# Mutations in an antibody Fv modelled against Cupin

Target, Cupin: MHGTIDVSQAAAEELEKARTSPHGRSARALLHDGHLRHTLLAILDGEVLGDHLKPPAATLHVLSGTFVVRSDGPDLRLDAGQLAVLPGPRHDVTADGDSTGILTTLAD

Starting Fv: VH: QITLKESGPTLVKPTQTLTLTCTFSGFSLSIFGVGISWIRQPPGKALEWLALINGYGNKENNPSLKSRLTVTKDTSKNQVVLTMTNMDPVDTATYYCARFDQFTAFDYWGQGTLVTVSS VL: DIQMTQSPSSLSTSVGDRVTITCRASQGIHKLLAWYQQKPGKAPKLLIYEASTLQSGVASRFSGSGSGTDFTFTISSLQPEDVATYFCQQKLRFPFTFGQGTKLEIK

Computed backbone of the complex, before any changes:
């Protein structure tokens, strides 16, 4: 149950998977503990994840590049090193530059 | 190996509440980016997306129907349930459940169930 | 809501012919568009996603192209089993919306 994740290595691997994907994006579960989930996202420059549901609690921590998160309100621009609560109830995500980040969520 | 199947009544009277169950197998809703939608098609007409529920329990209803729709899941039974209140003859349609995958689209569909609303 | 408009609404052509169907979105959707085939009495079947990527198990005579607002679906050489209604769907923004469909028949 207790594993250590090398986040830098995981981000590099996931970014490479995104490069070989016809969609220019990739994601994988890093770990989960009960309801807590960490998901690694990799999205190539200009690629988009269309609208999806915001989990009841969700944050995005940007490891590299920039994510632009669009919702019904103002756009949320997150650069590397930044962490924010994701806007809801729904949003889409665009990468500005090849980008990686950790999505932290609570599952029901 | 992935399957979805709709079950529930095929005839409903106006004003009654419709309850449909989607039973699925061959995949888990805990897979990232996967959800179940309800989609309907009136005879001879276009498909209309009704709702989406994901493995986190989050939901989105089509705003044109949002006060009438409730979607729930029972992960232990691999089931998703649609409840639609105040049925009207215009709601007569084939109702589908379909798997949504955010990396592709609606990649697997149930066979559909025709629900007729008449007095 | 993003409106999806298909053209033509129906099409009758011969086996072996090239078929082209278009889909227009009321606003830009990048390449977040899928194409489905629906045979009479059956559920839709996903053919193409992300505008141009063929779903696993789908015949190579089917193809798609486009981005932004204008998308094209092509059958390179029509086969008898391709008689169906075809429709597009956007997945950029809720509510997800479908085109009204194109009914394809063989003369």
């Amino acid at each position: 149950m207790h594993g250590t994740i090398d986040v830098s290595q995981a981000a590099a691997e996931e970014l490479e998977k995104a490069r070989t994907s016809p969609h220019g994006r990739s994601a994988r579960a890093l770990l989960h503990d009960g309801h807590l989930r960490h998901t690694l996202l990799a999205i190539l420059d200009g690629e988009v994840l269309g609208d999806h549901l915001k989990p009841p609690a969700a944050t995005l921590h940007v490891l590299s590049g920039t994510f632009v998160v669009r919702s019904d309100g103002p756009d949320l621009r997150l650069d590397a090193g930044q962490l924010a609560v994701l806007p809801g109830p729904r949003h889409d995500v665009t990468a500005d530059g090849d980008s990686t980040g950790i999505l932290t969520t609570l599952a029901d | 190996q992935i399957t979805l199947k709709e079950s529930g009544p095929t005839l409903v009277k106006p004003t009654q509440t419709l309850t449909l169950t989607c039973t699925f197998s061959g995949f888990s809703l805990s897979i990232f980016g996967v959800g179940i939608s309800w989609i309907r098609q009136p005879p001879g007409k276009a498909l209309e997306w009704l709702a989406l529920i994901n493995g986190y329990g989050n939901k989105e209803n089509n705003p044109s129907l949002k006060s009438r729709l409730t979607v729930t899941k029972d992960t232990s039974k691999n089931q998703v349930v649609l409840t639609m209140t105040n049925m009207d003859p215009v709601d007569t349609a084939t109702y589908y459940c379909a798997r949504f995958d955010q990396f592709t689209a609606f990649d697997y569909w149930g066979q559909g169930t025709l629900v007729t609303v008449s007095s | 809501d993003i409106q999806m408009t298909q053209s033509p609404s129906s099409l009758s052509t011969s086996v072996g012919d090239r078929v082209t169907i278009t889909c227009r979105a009321s606003q830009g959707i990048h390449k977040l568009l899928a194409w489905y085939q629906q045979k009479p009495g059956k559920a839709p079947k996903l053919l193409i996603y992300e505008a141009s990527t063929l779903q696993s198990g789908v015949a190579s005579r089917f193809s798609g192209s486009g981005s932004g607002t204008d998308f094209t679906f092509t059958i390179s050489s029509l086969q008898p089993e391709d008689v169906a209604t075809y429709f597009c769907q956007q997945k950029l923004r809720f509510p997800f919306t479908f085109g009204q469909g194109t009914k394809l028949e063989i003369k």

All structures and outcomes here came from computational prediction, and none was measured in an experiment.

## VH K59→V

The first variant replaced VH K59 (numbering sequentially along each chain), in CDR-H2, with valine. The starting Fv could not be placed reliably on the target, so the lysine's contacts were unknown. According to the structural model, the mutation increased binding, and this became the best design so far. V59 only grazed target L53, so the gain may have come more from removing a long, charged side chain than from new packing.

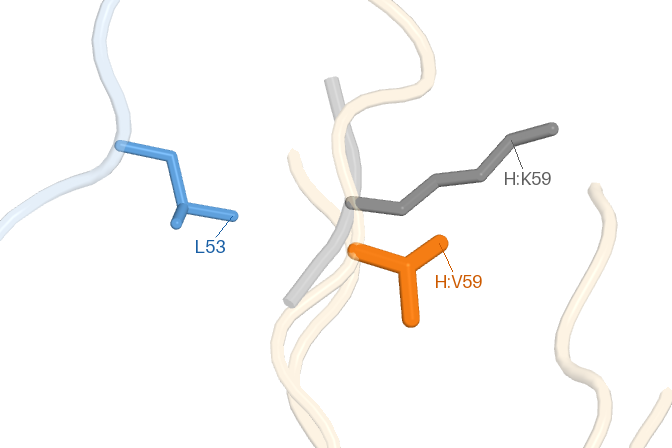
VH K59→V near target L53, with the old side chain gray, the new one orange and target residues blue. Only one of the repeated predictions is pictured each time, with dashes for its possible hydrogen bonds; the text goes by what most predictions agree on, which may be fewer bonds.

## VL F96→Y

VL F96, in CDR-L3, made glancing contact with target D51 and was changed to tyrosine. In this variant, the Fv's predicted hold was weaker, and phenylalanine stayed. No dependable pose emerged. The added hydroxyl may have been hard to accommodate, but there were no contacts to confirm that.

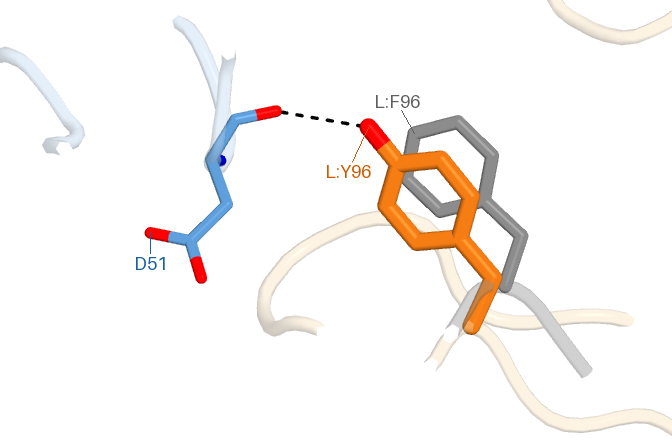
VL F96→Y beside target D51.

## VH G57→D

Aspartate replaced VH G57, a CDR-H2 residue that brushed target D108. The predicted effect was unfavorable for binding, and the mutation was dropped. D57 found no consistent partner. VH L52 gained packing against target L53, and VL T53 against target H23, but VH F32 came away from target A27, T39 and L41. Repulsion from target D108, or the loss of glycine's backbone freedom, may have shifted the Fv.

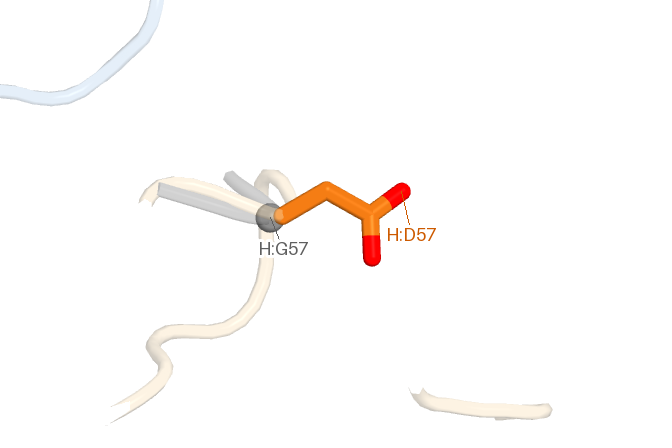
VH G57→D, with the previous binder superimposed on the new pose.

## VL L32→G

VL L32, in CDR-L1, rested against target V48 and was cut back to glycine. The model indicated decreased binding, so leucine was retained. The complex no longer had a well-defined arrangement, plausibly because glycine removed a hydrophobic contact and loosened the loop.

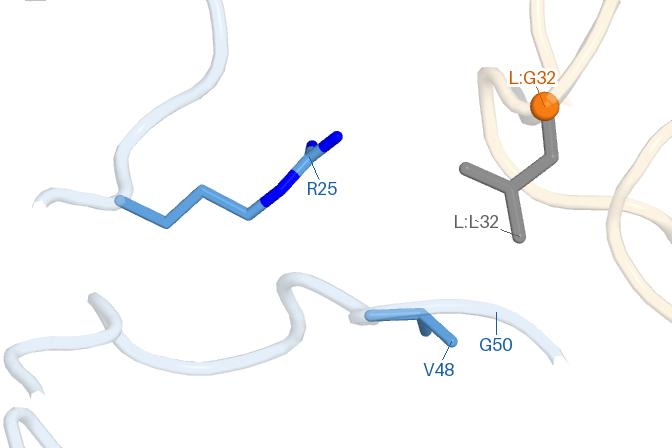
VL L32→G with target R25, V48 and G50.

## VL K31→R

Its neighbour VL K31, which formed a salt bridge with target E47, was changed to arginine. The modelled hold was essentially unchanged, and the best design so far kept lysine. R31 preserved the bridge and added a hydrogen bond to the backbone of target P22. Either positive side chain seemed adequate here, and the extra bond brought no clear benefit.

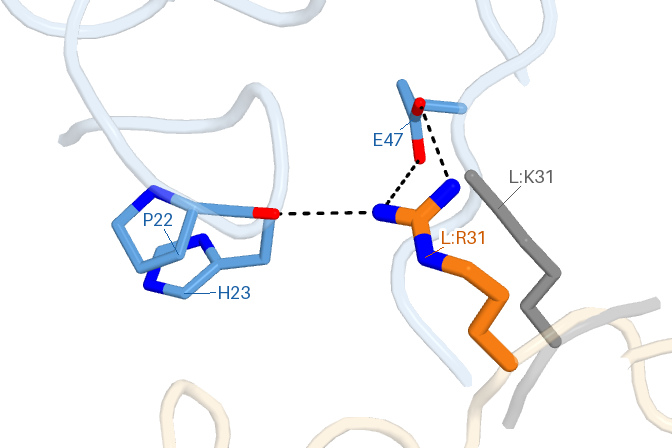
VL K31→R with target P22, H23 and E47.

## VL L92→V

Valine replaced VL L92, in CDR-L3, whose backbone hydrogen-bonded to that of target D51. The computed effect on binding was unfavorable, and leucine stayed. The variant's position on the target was uncertain. A main-chain bond can still depend on the side chain, and β-branched valine may have disturbed the loop geometry it required.

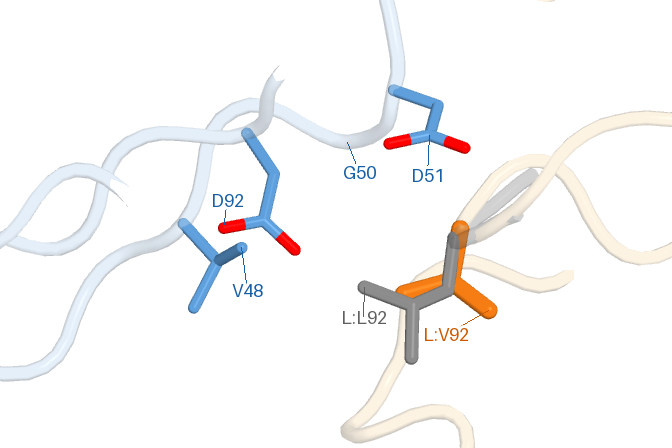
VL L92→V with target V48, G50, D51 and D92.

## VL R93→Y

VL R93 formed salt bridges with target D51 and D92, while also lying near the positive target R70. According to the model, changing it to tyrosine decreased binding, so arginine was kept. The variant had no reliable pose. Losing the attraction to the aspartates probably cost more than was gained by easing any repulsion from R70.

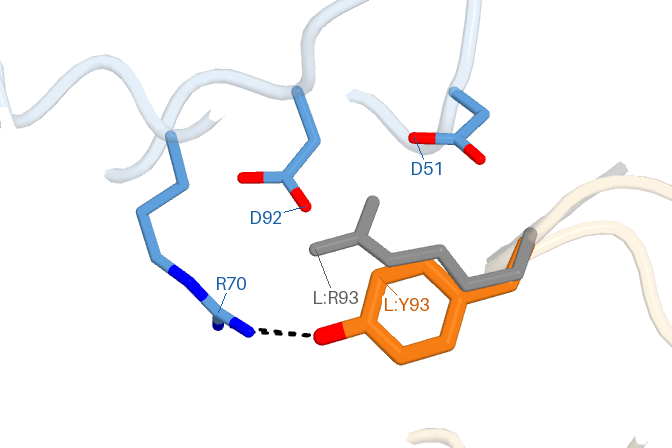
VL R93→Y with target D51, R70 and D92.

## VH Y56→M

VH Y56, in CDR-H2, lay against target P55, P56, T105, L106 and A107, and hydrogen-bonded to T105. With methionine in its place, the predicted hold was about the same, and the mutation was not carried forward.

Of those partners, M56 retained only P55 and A107. Elsewhere, VH L52 now met target L53, VH N58 met target P55, and the backbone of VL F94 hydrogen-bonded to target R90. These additions may have offset the loss of the ring and its hydroxyl.

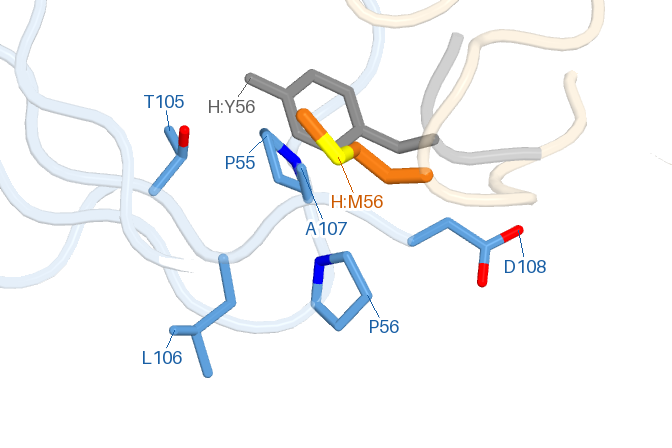
VH Y56→M with target P55, P56 and T105 through D108.

## VH N58→S

Nearby, VH N58 packed against target L53 and was shortened to serine. The predicted effect was strongly favorable for binding, and the mutation joined VH K59→V in the best design so far.

S58 kept the L53 contact and formed a hydrogen bond to the backbone of target K54, while VL Y49 came against target P22. The smaller polar side chain probably suited the short distance to the target's main chain better than asparagine had.

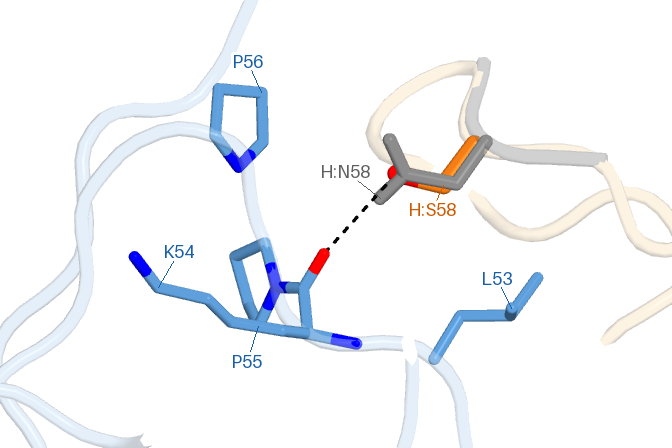
VH N58→S alongside target L53, K54, P55 and P56.

## VL T53→I

VL T53, in CDR-L2, touched target P22 and was changed to isoleucine. The model predicted increased binding, and the mutation was added to the best design so far. I53 covered both target P22 and H23, and VL Y49 switched its contact from P22 to H23. Isoleucine retains threonine's β-branch but offers more nonpolar surface, which likely fitted the proline and histidine rings of this target loop.

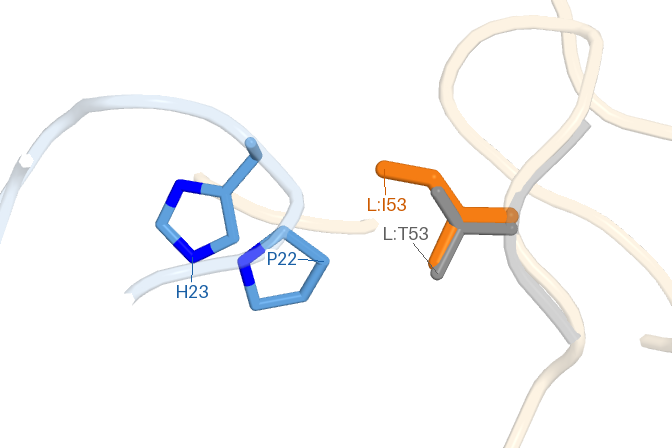
VL T53→I beside target P22 and H23.

## VH F103→M

Methionine replaced VH F103, a CDR-H3 residue that contacted target H23, R25, S26, A27 and L49 and hydrogen-bonded to R25 through its own backbone. In this variant, the computed hold was weaker, and phenylalanine stayed.

M103 preserved the hydrogen bond and most of the packing but lost target A27, and VL Y49 lost target H23. A flexible hydrophobic chain apparently filled this site less well than a broad, rigid ring.

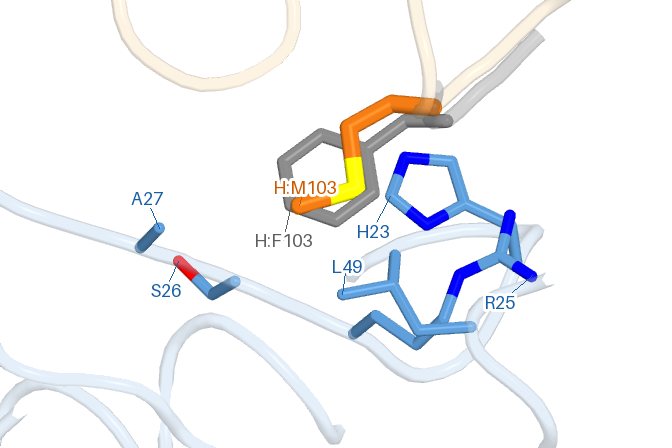
VH F103→M with target H23, R25, S26, A27 and L49.

## VL F94→K

VL F94, in CDR-L3, sat against target D51, H52, L53 and R90, with its backbone hydrogen-bonded to D51. Changing it to lysine was predicted to be strongly unfavorable for binding, and the mutation was discarded.

K94 kept the backbone bond and the packing with target D51 and L53. It even added a salt bridge to D51 and a hydrogen bond to the backbone of H52, but it no longer packed against H52 or R90. VH E60 also lost its packing with target R90, VH Y56 exchanged target P56 and L106 for R37, and VH L52 and N54 picked up target L53. The new polar bonds seemingly could not repay the lost aromatic packing, and a positive charge near target R90 may have added to the cost.

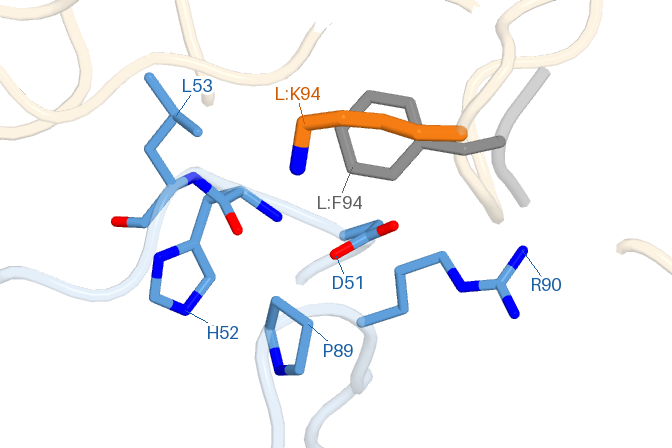
VL F94→K with target D51, H52, L53, P89 and R90.

## VH F103→N

VH F103, whose ring spanned target H23, R25 through A27, and L49, was next changed to asparagine. According to the model, binding decreased sharply, and phenylalanine was again retained.

N103 touched only target H23, and the backbone bond to R25 was gone. Packing was also lost between VH F32 and target L49, VH Q102 and target H52, and VL Y49 and target H23. Taken with the milder loss for methionine, this suggested that hydrophobic bulk here supported the surrounding interface too.

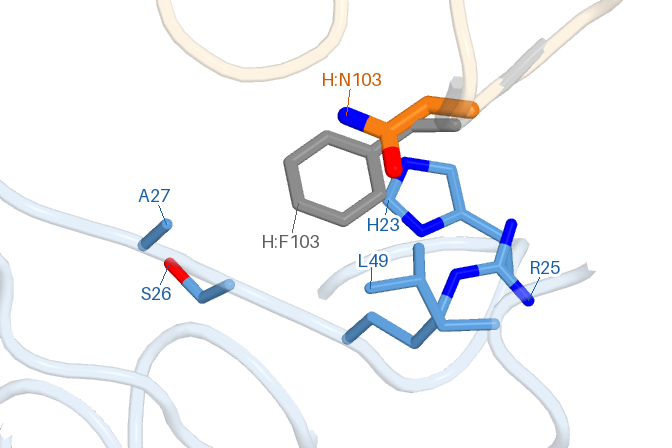
VH F103→N with target H23, R25, S26, A27 and L49.

## VL F94→W

Tryptophan replaced VL F94 at its site among target D51, H52, L53 and R90. The Fv's predicted hold was much weaker, and the best design so far stood.

W94 kept the same partners and the backbone bond, so its own contacts did not explain the result. As with lysine, however, VH Y56 lost target P56, VH E60 lost its packing with target R90, and VH N54 gained target L53. Both replacements may have unsettled the seating of CDR-H2.

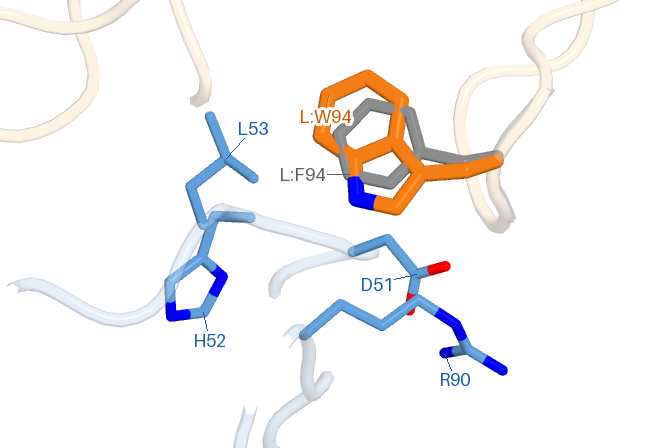
VL F94→W with target D51, H52, L53 and R90.

## VH F32→Y

VH F32, in CDR-H1, lay on a largely nonpolar strand surface formed by target A27, T39, L41, L49 and L103. Changing it to tyrosine had a strongly unfavorable effect on computed binding, so phenylalanine stayed.

Y32 kept target L41 and L103 and gained packing and a hydrogen bond with H52, but left A27, T39 and L49. VH L52 and N54 gained packing with target L53, and VL R93 with target D51, whereas VH E60 lost it with target R90, and VH F103 with target S26. The hydroxyl's need for a polar partner probably drew the ring partly off its hydrophobic seat.

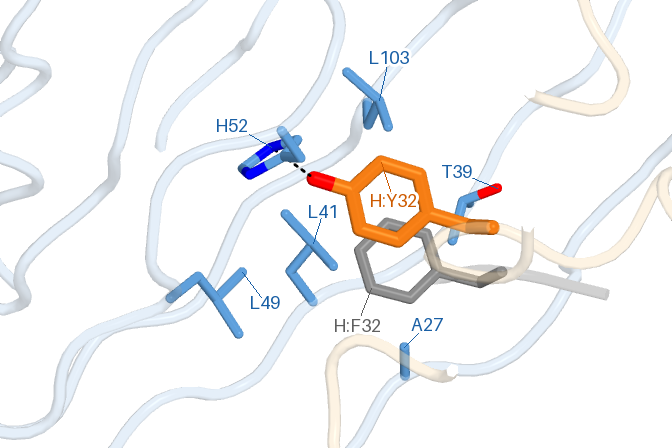
VH F32→Y with target A27, T39, L41, L49, H52 and L103.

## The final design: VH K59→V, VH N58→S and VL T53→I

The best design overall carried these three mutations. It had a confidently modelled interface and was predicted to bind far better than the starting Fv.

Final Fv: VH: QITLKESGPTLVKPTQTLTLTCTFSGFSLSIFGVGISWIRQPPGKALEWLALINGYGSVENNPSLKSRLTVTKDTSKNQVVLTMTNMDPVDTATYYCARFDQFTAFDYWGQGTLVTVSS VL: DIQMTQSPSSLSTSVGDRVTITCRASQGIHKLLAWYQQKPGKAPKLLIYEASILQSGVASRFSGSGSGTDFTFTISSLQPEDVATYFCQQKLRFPFTFGQGTKLEIK

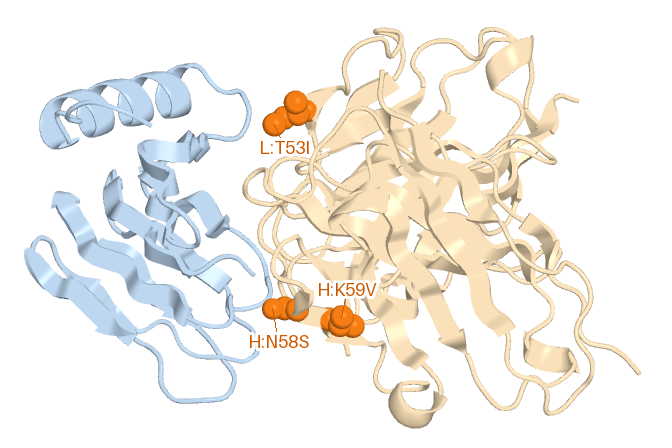
The whole final complex, with the target pale blue, the binder pale orange and side chains that differ from the start as orange spheres.

## What Cupin wanted from a binder

The predictions favored three phenylalanines at the heart of the interface: VH F32 on the target's nonpolar strand surface, VH F103 against target R25 through A27 and L49, and VL F94 between target D51 through L53 and R90. Around them, they favored a small hydrogen-bonding side chain at VH 58, valine over lysine at VH 59, and aliphatic bulk at VL 32 and VL 53. Positive charge suited the target's acidic residues, with arginine at VL 93 and either lysine or arginine at VL 31. VH 56 accepted tyrosine or methionine.

They argued against making those phenylalanines more polar, more flexible or larger, in the forms tried, and against aspartate at VH 57, valine at VL 92 and tyrosine at VL 96. The largest predicted gain from one mutation came with a hydrogen bond added while packing stayed intact, whereas new polar bonds at the expense of a well-seated phenylalanine accompanied large losses.